A helical minibinder against a CPXCG motif protein

The target is a CPXCG motif-containing cysteine-rich protein from Planctomycetia, or possibly one domain of it: MGDEKTFDTDGMYVCDHCGEEIVIPLDPMAGSHQDYVEDCPVCCHPSVIHVDWDDETARVWAESEQDRY

The starting design is a minibinder of 87 residues: HHRLRRLLRRIRRHIRRMVRILMGAKSLSASEFIELMRLHSEASRLQREFERLVAKSKYVSASIRRKGRRNRYLIDLARKRIAKLAQ

Backbone model:
């Protein structure tokens, strides 16, 4: 078996304010469903970062704090 | 690269067991702590062997190197989680 799957250690989201692709480190041990606020490192607008784990694969996305509905 | 891939698989198995115990945990029982320290010790030993082989090898693919770095990250992260929960 050539390419063995392992836990994702990096995720990526697109900042919905400036459009930049932002790479973030992941922690599968912090829980299967995580959310927290981070400022975009490019435009400084806050985003709500969501991380959902399915086994070793993380789904990562962001939304603006003001658009949380 | 048979030996390197075998080591990656063995390390991954130990990591998966540690994650299963640690995911979302707020505290550790004595037996969980002992099991985690055993798993971490074995994963660390295998990871050091992997790293030694990579250092001696002339041609190791970027994919294998990347998986090795991911394993190191996860092993170190697990140790920090174990220490935090054992307080």
């Amino acid at each position: 078996m050539g390419d063995e799957k392992t836990f994702d250690t990096d995720g990526m989201y697109v900042c919905d304010h400036c459009g930049e692709e932002i790479v973030i480190p992941l922690d599968p041990m912090a829980g299967s469903h995580q959310d927290y606020v981070e400022d975009c490192p490019v435009c400084c607008h806050p985003s709500v970062i969501h991380v959902d784990w399915d086994d070793e694969t993380a789904r990562v996305w962001a939304e603006s704090e003001q658009d949380r509905y | 690269h048979h030996r390197l891939r075998r080591l990656l698989r063995r390390i991954r198995r130990h990591i998966r067991r540690m994650v299963r115990i640690l995911m979302g945990a707020k505290s550790l029982s004595a037996s969980e702590f002992i099991e985690l320290m055993r798993l971490h010790s074995e994963a660390s030993r295998l990871q050091r062997e992997f790293e030694r082989l990579v250092a001696k090898s002339k041609y190791v693919s970027a994919s294998i190197r990347r998986k090795g770095r991911r394993n190191r990250y996860l092993i170190d992260l697990a140790r920090k989680r174990i220490a935090k929960l054992a307080q």

The site consists mostly of loops. Target F7, P28 and M29 offer a nonpolar surface, bordered by the acidic D27, D55 and E56. The binder meets it with helices 1 and 3, placing I15, V19, L22, L74, L77 and A78 on the nonpolar residues and R12, R16 and R81 against the acids.

All structures and binding effects described here are computed predictions, not measurements. Each round makes one or two swaps in the best binder so far, called the reference.

Round 1 combines R12P and Y73F. Binder R12 forms a salt bridge with target E56 and a hydrogen bond to the K5 backbone, while binder Y73 rests on target T9 and bonds to the L26 backbone. The modelled interaction gets weaker. No reliable pose emerges, but proline probably disturbs helix 1, and neither new side chain can make the old polar bonds.

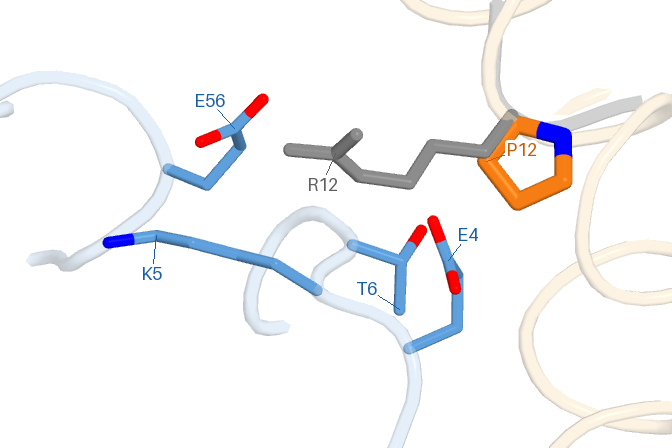
R12P is shown with target E4, K5, T6 and E56, with the old side chain gray, the new one orange and the target residues blue. Dashes in these pictures mark polar contacts in a single prediction; the discussion ignores those that don't recur across predictions.

Round 2 makes A30K in binder helix 2 and S57E in a binder loop, where neither original residue has a steady contact with the target. Predicted binding is essentially unchanged, and the reference stays. The new side chains find no lasting partner either, which likely explains the indifference.

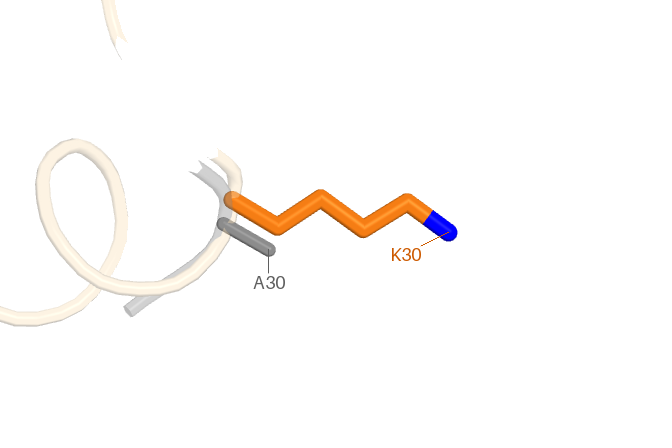
Binder swap A30K is shown, with no target residue near enough to draw.

Round 3 tries L22F on helix 1, where the leucine lies against target M29. The modelled interaction holds about level, and the swap is not kept. Phenylalanine also meets M29. Binder R12 and M23 gain contacts with target T6 and W53, respectively, while binder G24 loses its backbone hydrogen bond to target M29, so gains and losses may cancel.

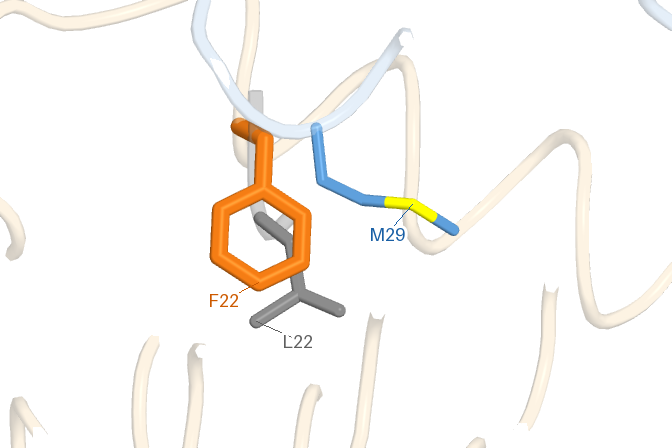
L22F is shown beside target M29.

Round 4 pairs L22W with L74F. Binder L22 touches target M29, and L74, on helix 3, sits among target F7, T9 and P28. The pair is expected to hurt. The binder cannot be placed with confidence; two larger rings may crowd the nonpolar surface, though either could be responsible.

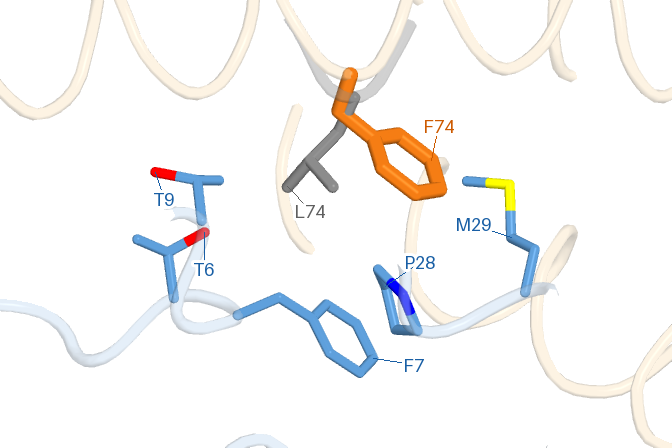
L74F is laid onto the earlier design's pose, with target T6, F7, T9, P28 and M29.

Round 5 changes helix 1 with R12I and I15F. The arginine engages target K5 and E56, and the original isoleucine leans on target F7. Predicted binding weakens. There is no dependable pose to inspect, but a lost charge pair and extra bulk against F7 are both plausible causes.

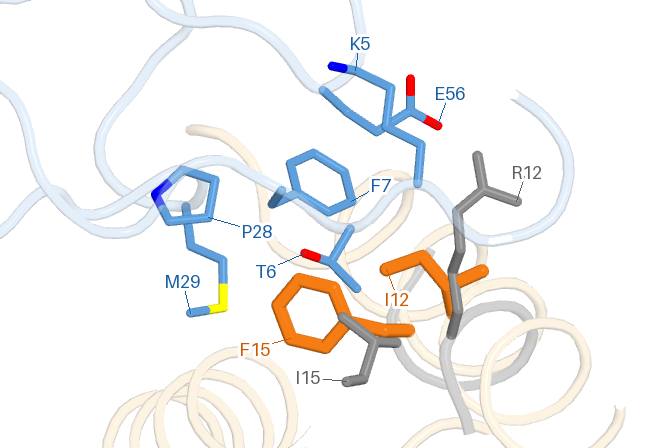
R12I and I15F are shown with target K5, T6, F7, P28, M29 and E56.

Round 6 makes the single swap R81E on helix 3. The arginine forms a salt bridge with target D27 and lies along target M29 and A30. The modelled interaction gets weaker. Although the new pose is uncertain, a carboxylate here would probably repel D27.

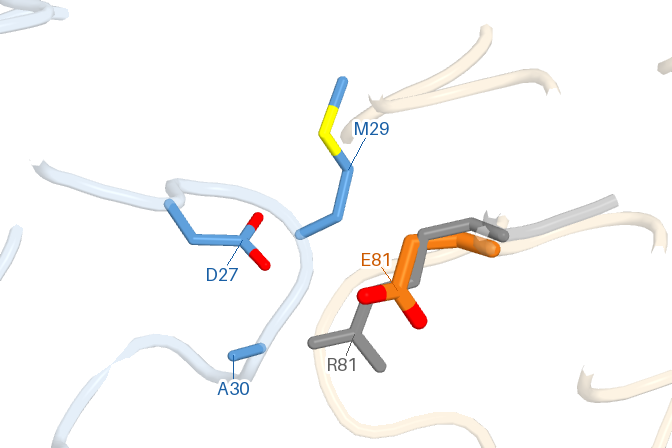
R81E is shown with target D27, M29 and A30.

Round 7 tries R81H, replacing the same arginine next to target D27, M29 and A30. The modelled interaction gets much stronger, and this design becomes the reference. Histidine hydrogen-bonds to D27 and also packs against it, while retaining the other two neighbours. A compact polar ring apparently fits this loop better than a long, flexible cation, even at the price of a salt bridge.

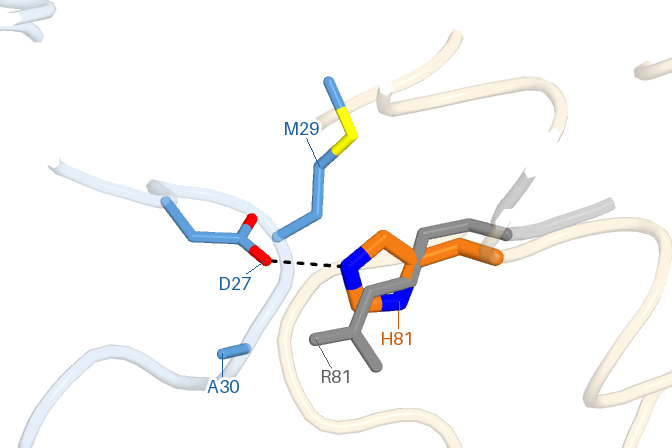
R81H is shown with target D27, M29 and A30.

Round 8 brings R16M and R70N. Binder R16, on helix 1, forms salt bridges with target D55 and E56, and binder R70, on helix 3, touches target T9. Together the swaps are expected to hurt. Methionine settles on target F7, and asparagine adds a hydrogen bond to T9. These contacts seem not to repay the lost salt bridges, though the two swaps are not tested separately.

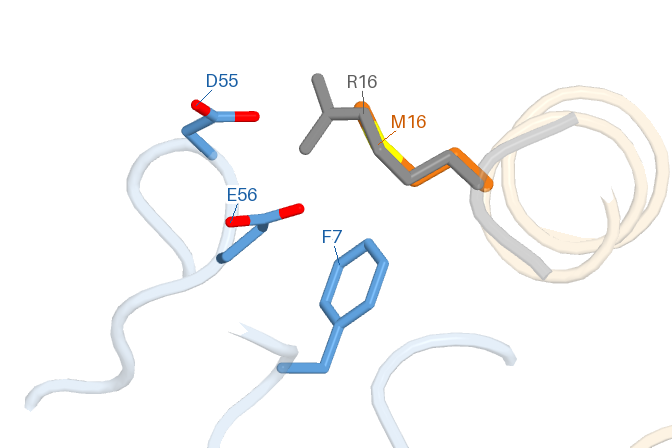
R16M is shown with target F7, D55 and E56.

Round 9 combines R12E and A78L. In this reference, R12 pairs with target E4 and E56 and bonds to the K5 backbone, while A78, on helix 3, touches target M29. The predicted interaction comes out weaker. Glutamate contacts only target T6, and leucine stays on M29. Helix 1 contacts rearrange: binder R20 replaces R16 at target D55, and binder I15 leaves target F7. An acid facing acids is a likely cost, and the larger side chain at 78 may add to it.

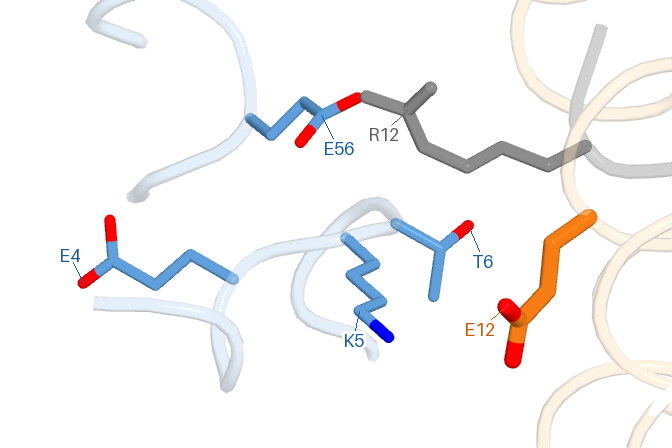
R12E is shown with target E4, K5, T6 and E56.

Round 10 places S63W and R70D on helix 3. The serine has no regular partner, and the arginine touches target T9. Predicted binding hardly moves, so neither swap is kept. Tryptophan reaches target E4, aspartate hydrogen-bonds to T9, and binder R66 gains a salt bridge with target D10. The added contacts do not explain the flat result, but position 70 appears not to require a positive charge in this setting.

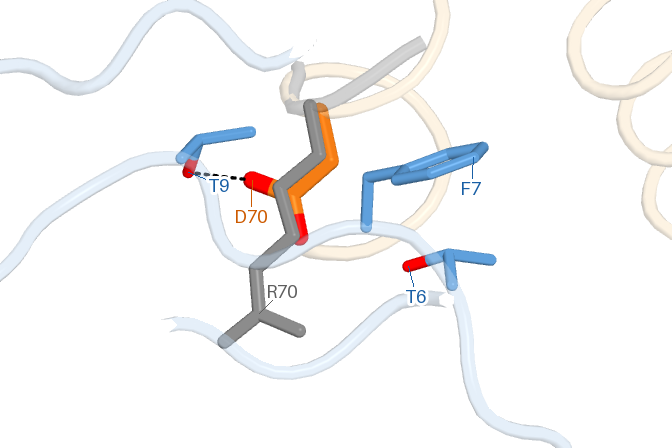
R70D is shown with target T6, F7 and T9.

Round 11 tries R16F and L22V, replacing the arginine that pairs with target D55 and E56 and a leucine on target M29. The modelled interaction weakens. Phenylalanine lies against target F7 and E56, valine still reaches M29, and binder L74 loses touch with F7. As in round 8, nonpolar packing at position 16 seems a poor substitute for salt bridges, although the smaller valine may contribute.

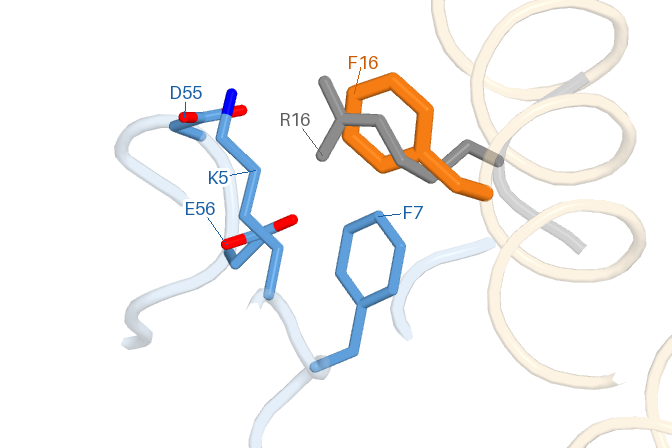
R16F is shown with target K5, F7, D55 and E56.

Round 12 makes V19W and H81M. Binder V19, on helix 1, contacts target F7 and M29, and binder H81 holds its hydrogen bond to target D27. These swaps are expected to hurt badly. No trustworthy pose results. Tryptophan is probably too large for the valine's space, and methionine cannot donate the histidine's hydrogen bond.

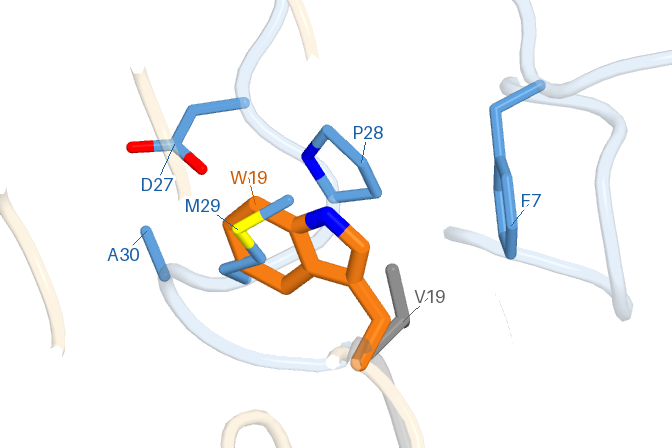
V19W is laid onto the earlier design's pose, with target F7, D27, P28, M29 and A30.

Round 13 applies V19M and H81L to the same valine on target F7 and M29 and the same histidine on target D27. The modelled interaction gets far weaker, again without a settled pose. Both rounds enlarge residue 19 and make residue 81 nonpolar, so either change, or both, could account for the loss.

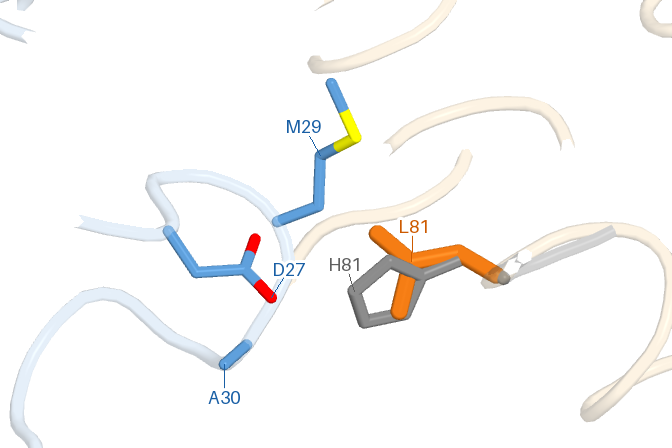
H81L is laid onto the earlier design's pose, with target D27, M29 and A30.

Round 14 makes M23R and G24N where helix 1 runs into a loop. The methionine rests on target G31 and S32, and the glycine shares a backbone hydrogen bond with target M29. The modelled interaction gets stronger, and both swaps join R81H in the reference. Arginine retains the methionine's packing, reaches target W53 and hydrogen-bonds to the backbones of target P28 and D55, while its own backbone bonds to that of G31. Asparagine gives up the M29 bond but engages both the backbone and side chain of S32. This network probably fastens the target's loops by satisfying exposed polar groups, though the credit cannot be divided between the swaps.

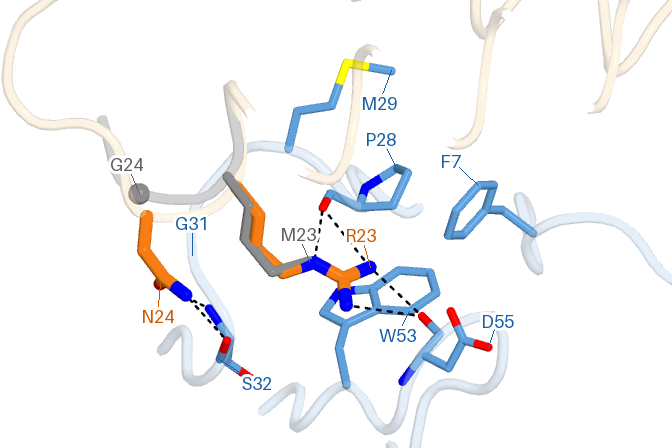
M23R and G24N are shown with target F7, P28, M29, G31, S32, W53 and D55.

Round 15 tests R23K with R70E. Binder R23 links the target backbone at P28, G31 and D55, and binder R70 touches target T6 and T9. The combination is expected to hurt. Lysine keeps the backbone bond to G31 and touches target M29, but loses the bonds to P28 and D55. Glutamate retains only T9, and binder R12 loses its salt bridge to target E4. Positive charge at 23 may be insufficient without arginine's several hydrogen-bond donors, although R70E could share the blame.

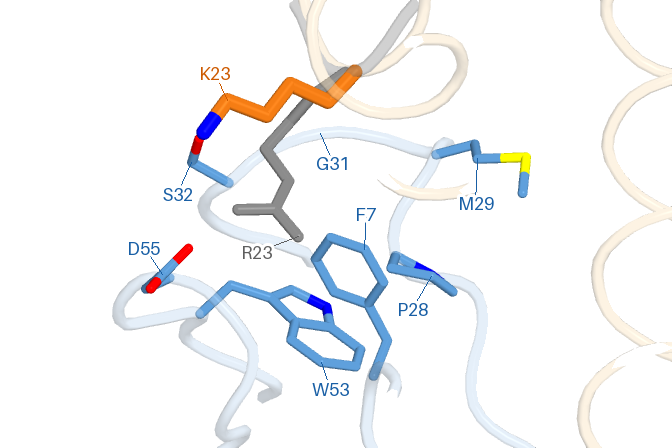
R23K is shown with target F7, P28, M29, G31, S32, W53 and D55.

Round 16 introduces L22Y and A78V at two binder positions that touch target M29 from different helices. Predicted binding gets weaker. Both new residues still meet M29, and binder R20 gains a salt bridge to target D55, but binder R23 loses its hold on target G31 and S32. Added bulk around M29 may push the end of helix 1 away from that loop.

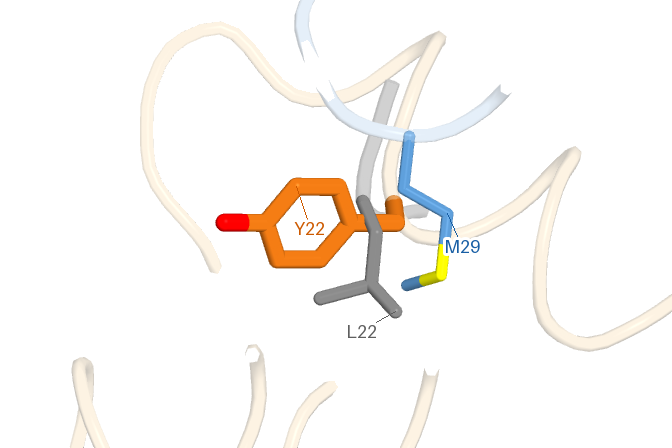
L22Y is shown beside target M29.

Round 17 couples L22F with L77S. Both leucines contact target M29, and L77, on helix 3, also lies against target D27. The modelled interaction becomes much weaker. Phenylalanine stays on M29, while serine hydrogen-bonds to D27 but gives up the leucine's packing. Binder R23 again loses target G31 and S32. Since L22F alone is neutral in the starting design, the lost nonpolar cover at 77 is the likelier cause, though the ring may be less welcome beside R23.

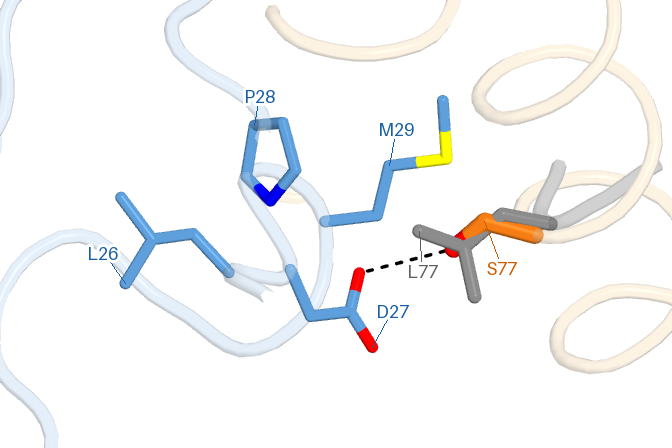
L77S is shown with target L26, D27, P28 and M29.

Round 18 makes Y73F and L77M. The tyrosine touches target T9 and bonds to the backbone of target L26, and the leucine covers target D27 and M29. The pair is expected to hurt. Both replacements keep their packing partners, but the L26 hydrogen bond disappears, as does the salt bridge from binder R12 to target E4. The missing hydroxyl is a plausible cause, though methionine's flexibility may also matter.

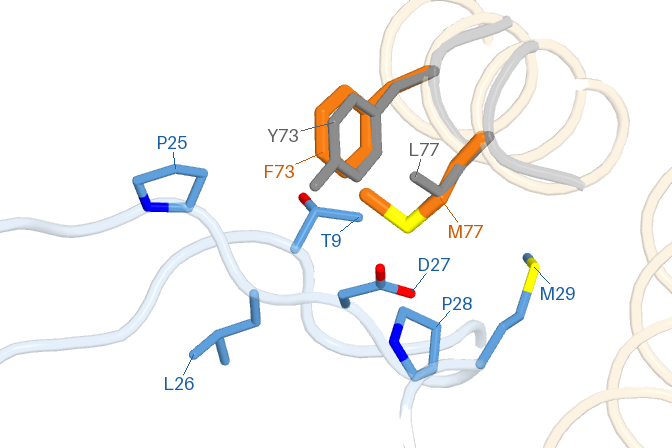
L77M and Y73F are shown with target T9, P25, L26, D27, P28 and M29.

The best design is the reference from round 14, carrying M23R, G24N and R81H. Its interface is modelled with confidence, and its predicted interaction is far stronger than that of the starting design.

Its sequence is: HHRLRRLLRRIRRHIRRMVRILRNAKSLSASEFIELMRLHSEASRLQREFERLVAKSKYVSASIRRKGRRNRYLIDLARKHIAKLAQ

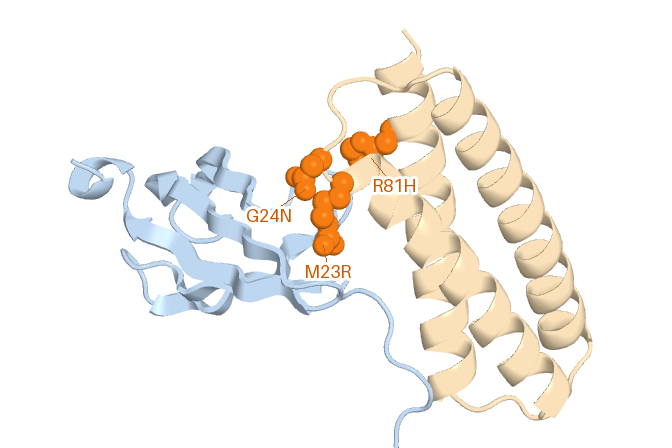
The whole final complex is shown with the target pale blue, the binder pale orange and the side chains that differ from the start as orange spheres.

Against this target, the predictions favor a closely fitted aliphatic centre, with binder I15, V19, L22, L74, L77 and A78 covering target F7, P28 and M29. Position 22 tolerates phenylalanine in the starting design, but designs that enlarge the others or shrink L77 to serine fare worse, always with a second swap present.

Around that centre, they favor specific polar partners. The clearest is histidine at binder 81, facing target D27. Paired swaps also support R23 with N24 against the target's loop backbone and S32, R12 and R16 against target E4, D55 and E56, and Y73 for its bond to target L26. They argue against acids at 12 or 81, proline within helix 1 and nonpolar replacements for these polar anchors, and they show no gain from the swaps tried away from the interface.